Interviewer: Which surface of the target does this binder cover?

Designer: It covers a set of strands and adjoining loops, with hydrophobic side chains and some positive charges, on a T9SS type A sorting domain-containing protein from Ignavibacterium. The design is a 93-residue minibinder that lays its first helix across that surface. All the structures and binding outcomes here are computed, and none has been measured.

Interviewer: The target sequence is: YKLEQNYPNPFNPTTVISWQSPKGSHQTLKVYDILGNEVATLVDEYKESGRYKVEFDASKLASGVYIYRFSAGNYVDVKKMIVVK

The starting binder is: SEERRRLEAELERLFEEIADIGLGKFQGADRFRKAFQEEFAALASSMSGEEKRGMRRQYQREMAAGTRRFEAAHGARLAELQKRVAEVQAKLQ

This is the structural model for those sequences.
């Protein structure tokens, strides 16, 4: 598994988050503010092995720092991204 | 202009510090969760249902305590940084 840094970053108002999954699993990709509140769920479903992308639209979010967290089975990784409006 | 460039550079530094603090919180929480999952898996076959529930309750208490320690250690600094971000953003409009 590999969670990639979003591109563009910083971004306004959209970015692309990419990851690689070496086997099928239930996968989640969630976005949080810096206080730990979940502000979006981008993925919450079973996905086969593969390379994936999802567009994240932050048009309803304030400028600032957000954390996106990927999980699949025992794999967990987090990255930071910056919204600049 | 020179002033705009200075403000943009300051904003970048502020976001970087905020991001490092926030990322560290999530990474620390995930390391703790992974350590718990490994310990639970190693002991699962030797535990009763009551013992499993007790271990999960202790894990939840420790997660909550970690959140409180994070807030005590970083809460004022995060608030200060976010206030300065808002000030700088207002100047850059």
């Amino acid at each position: 598994y590999k969670l990639e840094q979003n591109y563009p970053n910083p971004f306004n108002p959209t970015t692309v988050i990419s990851w690689q999954s070496p086997k099928g699993s239930h996968q989640t990709l969630k976005v949080y503010d810096i206080l730990g509140n979940e502000v979006a769920t981008l993925v919450d479903e079973y996905k086969e092995s593969g390379r994936y992308k999802v567009e994240f639209d932050a048009s309803k979010l304030a400028s600032g720092v957000y954390i996106y967290r990927f999980s699949a089975g025992n794999y967990v990784d987090v990255k930071k991204m910056i919204v600049v409006k | 202009s020179e002033e705009r460039r200075r403000l943009e550079a300051e904003l970048e530094r502020l976001f970087e510090e905020i991001a490092d603090i926030g990322l560290g919180k999530f990474q620390g929480a995930d390391r703790f969760r992974k350590a718990f999952q490994e310990e639970f898996a190693a002991l699962a076959s030797s535990m009763s249902g009551e013992e499993k529930r007790g271990m999960r309750r202790q894990y939840q208490r420790e997660m909550a305590a970690g959140t409180r320690r994070f807030e005590a250690a970083h809460g004022a600094r995060l608030a200060e940084l976010q206030k300065r971000v808002a000030e700088v953003q207002a100047k850059l409009q």

What happens with F to L at binder position 15?

Designer: F15, in the first helix, rests against the target's G64, V65 and I82. The swap is expected to hurt. Leucine keeps only the V65 contact, probably because it cannot span the patch that the ring covers.

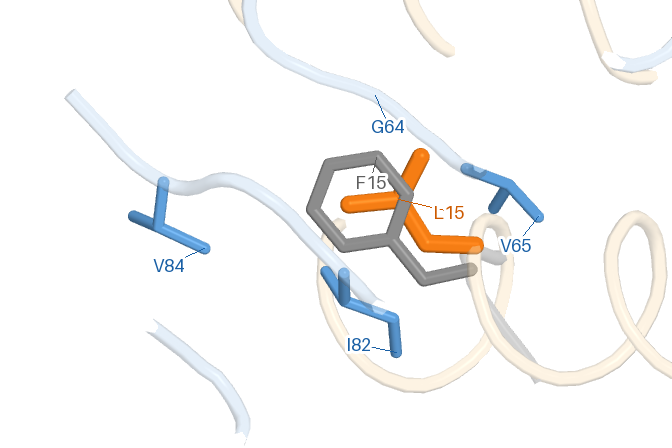
F to L at binder position 15 near target G64, V65, I82 and V84, with the old side chain gray, the new one orange and target residues blue. Throughout, dashed lines are the polar contacts of just the one model drawn; the text goes by what most predictions agree on, which may be fewer bonds.

Interviewer: And K to A at position 25?

Designer: K25 donates a hydrogen bond to the backbone of target L35. Replacing it is predicted to be harmful. The mutant has no dependable placement on the target, but alanine's side chain cannot make that bond, which may be the reason.

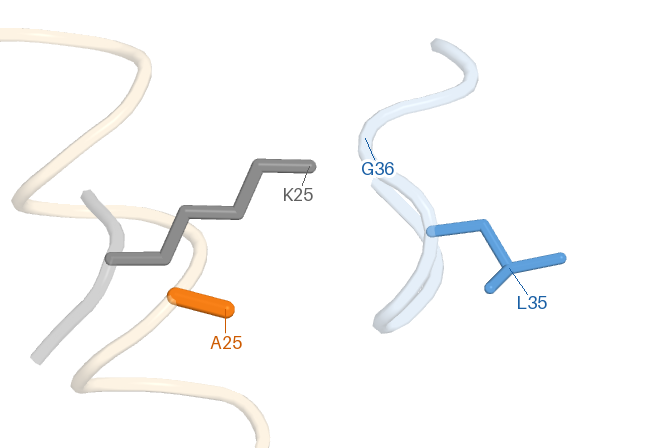
K to A at position 25, beside target L35 and G36.

Interviewer: What about F to W at position 26?

Designer: F26 nestles among the target's Y32, I67 and V78. Tryptophan is expected to hurt. How it would sit is uncertain, though its double ring may be too bulky for the space.

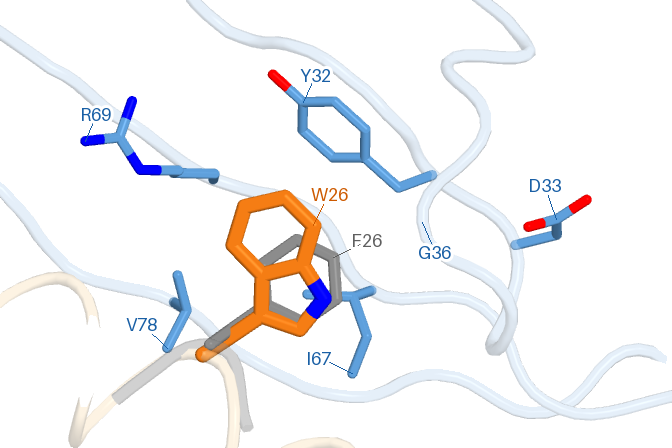
F to W at position 26, with target residues including Y32, I67 and V78.

Interviewer: How does E to L at position 12 fare?

Designer: E12 has no lasting contact with the target. This swap is expected to help greatly, and the mutant becomes the best design so far. L12 lies against target I82, and the binder's F15 also reaches target V84. Leucine probably extends the hydrophobic interface to a spot that a charged side chain suits poorly.

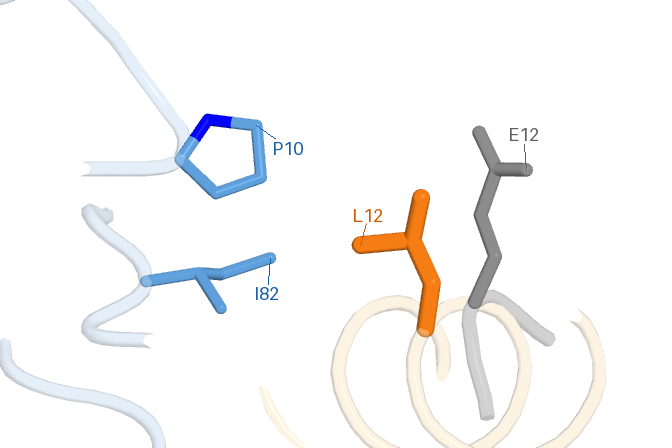
E to L at position 12, near target P10 and I82.

Interviewer: With L12 in place, what about F to S at position 26, Q to G at 27 and R to D at 33?

Designer: F26 touches target Y32, I67 and V78, Q27 also touches V78, and R33 sits near the target's similarly charged R69. The combination is predicted to be very harmful, and its contacts are unresolved. Losing the ring is a plausible cause, and glycine may loosen the helix, but this mutant cannot separate the effects.

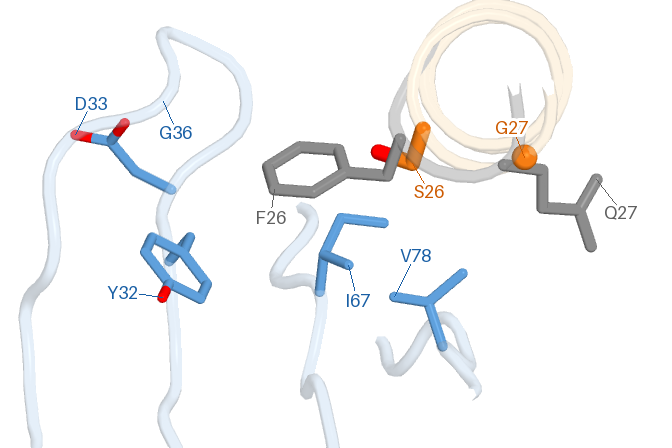
F to S at position 26 and Q to G at 27, overlaid on the earlier design's placement near target Y32, I67 and V78.

Interviewer: And R to D at position 33 alone?

Designer: R33 again starts close to target R69. Reversing its charge is predicted to be harmless, with no gain, so arginine stays. Aspartate finds no stable partner, suggesting that this charge matters little and that the previous loss comes mainly from the other two swaps.

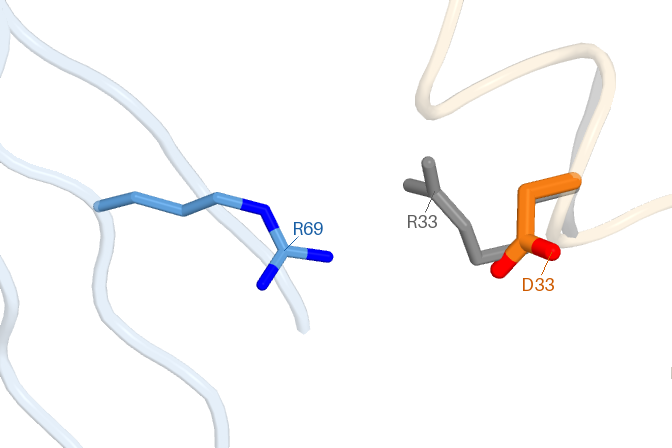
R to D at position 33, near target R69.

Interviewer: What does F to R at position 15 do?

Designer: F15 now covers target S63, G64, V65, I82 and V84. Arginine is expected to hurt badly. The predictions do not settle on a bound arrangement, but burying a charge on this largely nonpolar patch is probably costly.

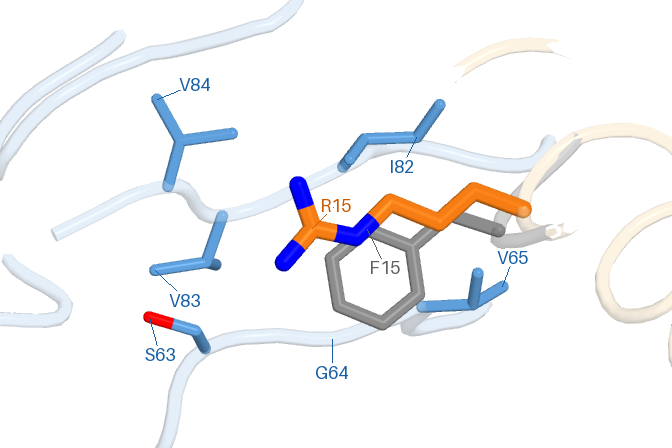
F to R at position 15, with target S63, G64, V65, I82, V83 and V84.

Interviewer: Take Q to E at position 27, F to Q at 32 and E to D at 51.

Designer: Q27 leans on target V78, while F32 and the second helix's E51 have no regular target partner. The set is predicted to be neutral and is not kept. E27 still meets V78 and the other two stay unengaged, so the interface appears little changed.

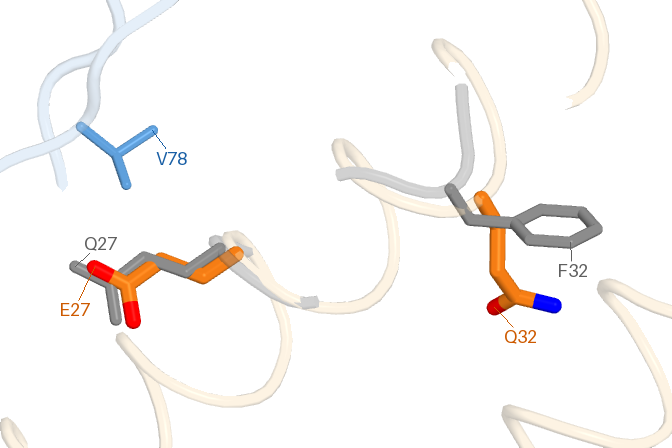
Q to E at position 27 and F to Q at 32, with target V78.

Interviewer: What about D to A at position 20?

Designer: D20 forms a salt bridge with target K80. The swap is predicted to be harmful. Alanine only grazes the lysine, and the missing charge pair is a likely explanation.

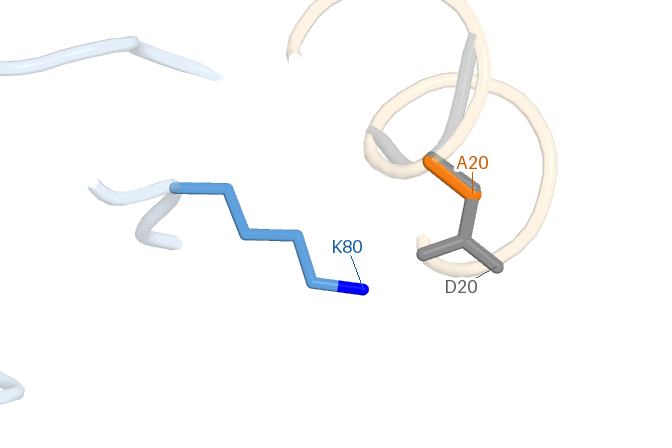
D to A at position 20, beside target K80.

Interviewer: And G to V at position 22?

Designer: G22 makes only glancing contact with target I34 and I67. Valine is expected to help, and it joins L12 in the best design so far. It fits against both isoleucines, apparently filling a hydrophobic gap that glycine leaves open.

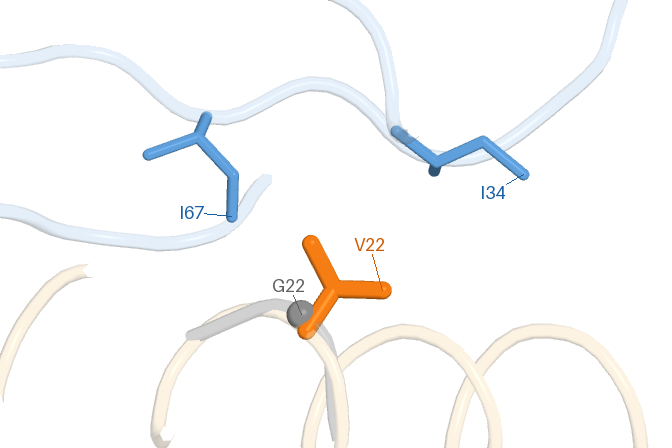
G to V at position 22, with target I34 and I67.

Interviewer: On that design, how does F to K at position 26 come out?

Designer: The ring still sits against target Y32, I67 and V78. Lysine is predicted to be very harmful. Its contacts cannot be assigned reliably, but a flexible, charged chain is presumably a poor substitute among those residues, especially with the target's positive R69 nearby.

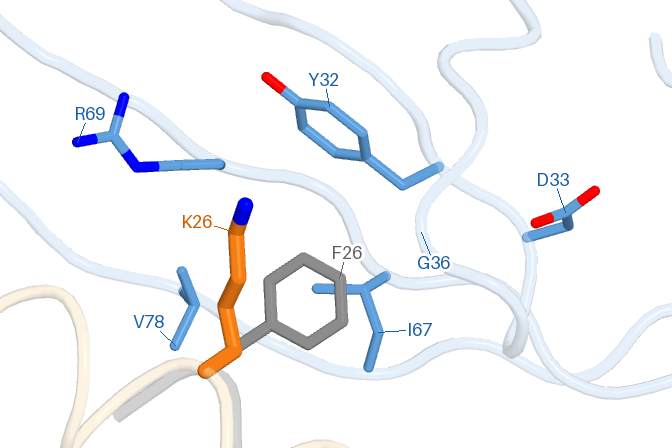
F to K at position 26, with target residues including Y32, I67, R69 and V78.

Interviewer: What about F to H at position 15?

Designer: Here F15 contacts target S63, G64, V65 and I82. This swap is expected to hurt a great deal. Histidine still reaches G64, V65 and I82, so the contacts alone hardly explain so large a loss. Its polar ring may pay more to leave water than this patch gives back.

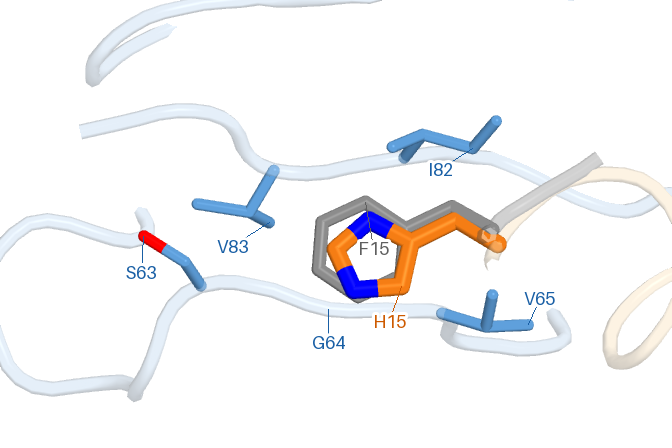
F to H at position 15, near target S63, G64, V65, I82 and V83.

Interviewer: And I to D at position 18?

Designer: I18 lies against target I34 and V65. Aspartate there is predicted to be very harmful. It retains only I34. Elsewhere, binder F15 loses target I82 and binder L23 loses target K80, although binder F26 picks up target G36. A charge facing hydrophobic residues seems to disturb the fit along the helix.

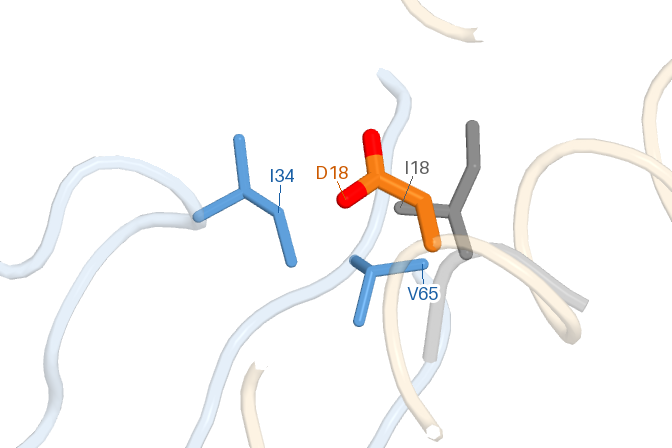
I to D at position 18, beside target I34 and V65.

Interviewer: Suppose the swaps are L to A at position 23, F to I at 26 and Q to I at 82.

Designer: L23 spans target I67, V78, K79 and K80, and F26 meets target Y32, I67 and V78. Q82 reaches target I34 from the second helix. Together the swaps are expected to hurt severely, and no trustworthy arrangement emerges. Shrinking two central side chains could leave hollows, though no single swap can be blamed.

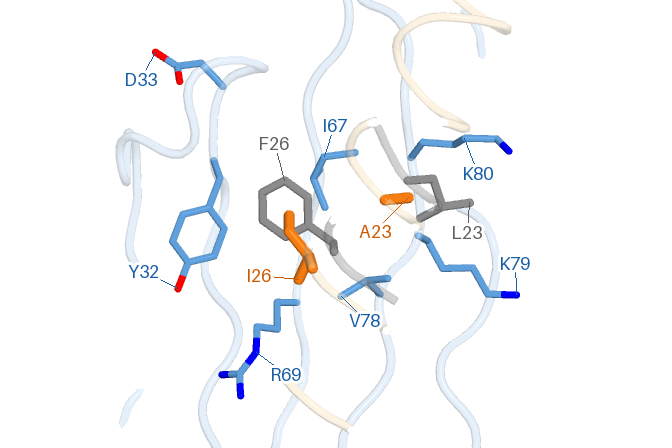
L to A at position 23 and F to I at 26, with target residues including Y32, I67, V78 and K80.

Interviewer: What about F to L at position 15, A to S at 19 and K to G at 34?

Designer: F15 covers target S63, G64, V65 and I82, A19 tucks against target V65 and K80, and K34 just brushes target N74. This set is predicted to be very harmful. L15 loses S63, S19 keeps its neighbours and adds a hydrogen bond to K80, and the new glycine has no lasting contact. Leucine at 15 is unfavorable alone in the starting design, so it probably contributes. Serine and glycine may also weaken the helix.

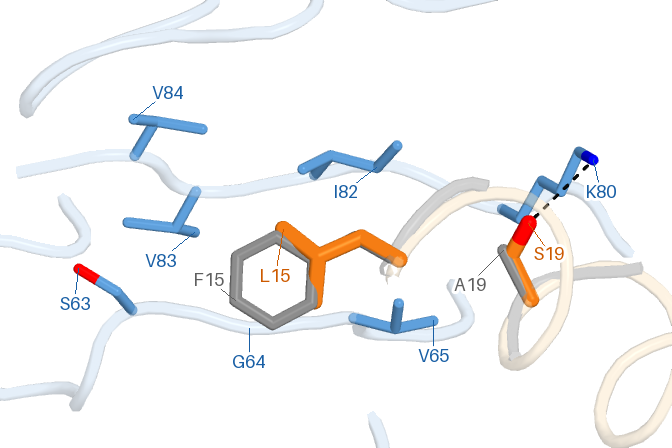
F to L at position 15 and A to S at 19, with target residues including S63, V65, K80 and I82.

Interviewer: And A to R at position 29, F to I at 32 and K to A at 83?

Designer: A29 and F32 are in the first helix and K83 is in the second, all without consistent target contact. The combination is predicted to be helpful, and all three enter the best design so far. The new residues do not engage the target either, so contacts do not explain the gain, and no one swap can take the credit.

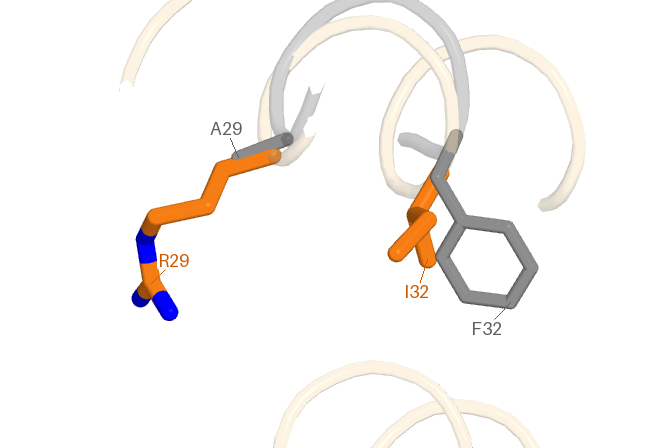
A to R at position 29 and F to I at 32, with no target residue close enough to draw.

Interviewer: How about D to N at position 20?

Designer: D20 still pairs with target K80. Asparagine is predicted to be harmless but no improvement, so aspartate stays. N20 makes a hydrogen bond to K80. Set beside the alanine mutant, this suggests that a polar link matters more than the charge itself.

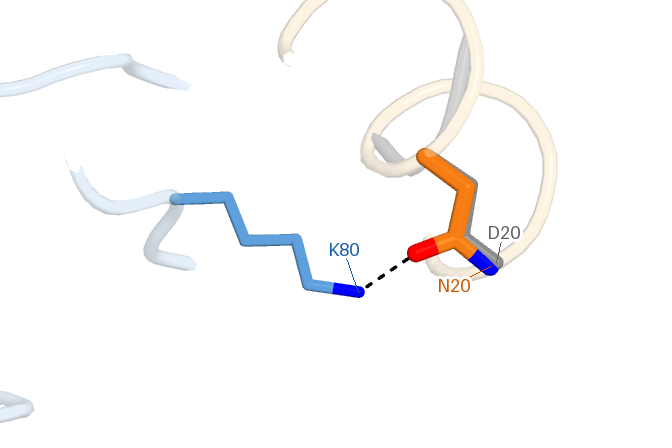
D to N at position 20, beside target K80.

Interviewer: And E to R at position 39?

Designer: E39, further along the first helix, has no regular contact with the target. The swap is expected neither to help nor to hurt, and it is not kept. Arginine finds no target partner either, which probably accounts for that.

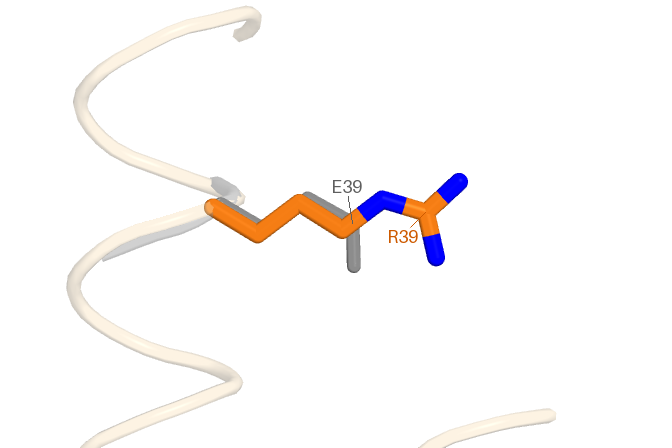
E to R at position 39, with no target residue close enough to draw.

Interviewer: Where does that leave the design?

Designer: The overall best carries E to L at position 12, G to V at 22, A to R at 29, F to I at 32 and K to A at 83. Together these are expected to help greatly relative to the start, and the interface is predicted with confidence.

Its sequence is: SEERRRLEAELLRLFEEIADIVLGKFQGRDRIRKAFQEEFAALASSMSGEEKRGMRRQYQREMAAGTRRFEAAHGARLAELQARVAEVQAKLQ

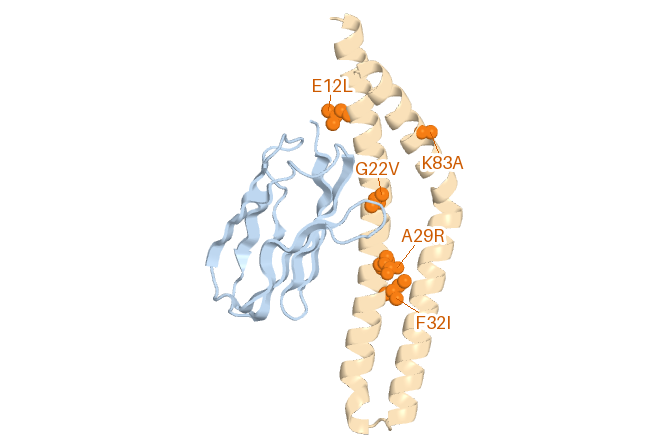
The whole final complex, with the target pale blue, the binder pale orange and side chains that differ from the start as orange spheres.

Interviewer: So what does this target want from a binder?

Designer: The predictions favor an unbroken hydrophobic stripe along one helix. Phenylalanine is preferred over every alternative tried at binder position 15, against target G64, V65 and I82, and at 26, against target Y32, I67 and V78. Leucine at 12 extends the stripe to target P10 and I82, isoleucine at 18 covers target V65, and valine at 22 meets target I34 and I67. The binder's small A19 and larger L23 complete it, though neither is tested alone.

Beside the stripe, they favor aspartate or asparagine at 20 for target K80. Lysine is preferred to alanine at 25, although its hydrogen bond is not among the final contacts. Binder D30 pairs with target R69 but is never varied. Charge reversals at 33 and 39 look tolerable. What the predictions discourage is putting charged or polar side chains into the stripe, shrinking either phenylalanine, or enlarging the one at 26.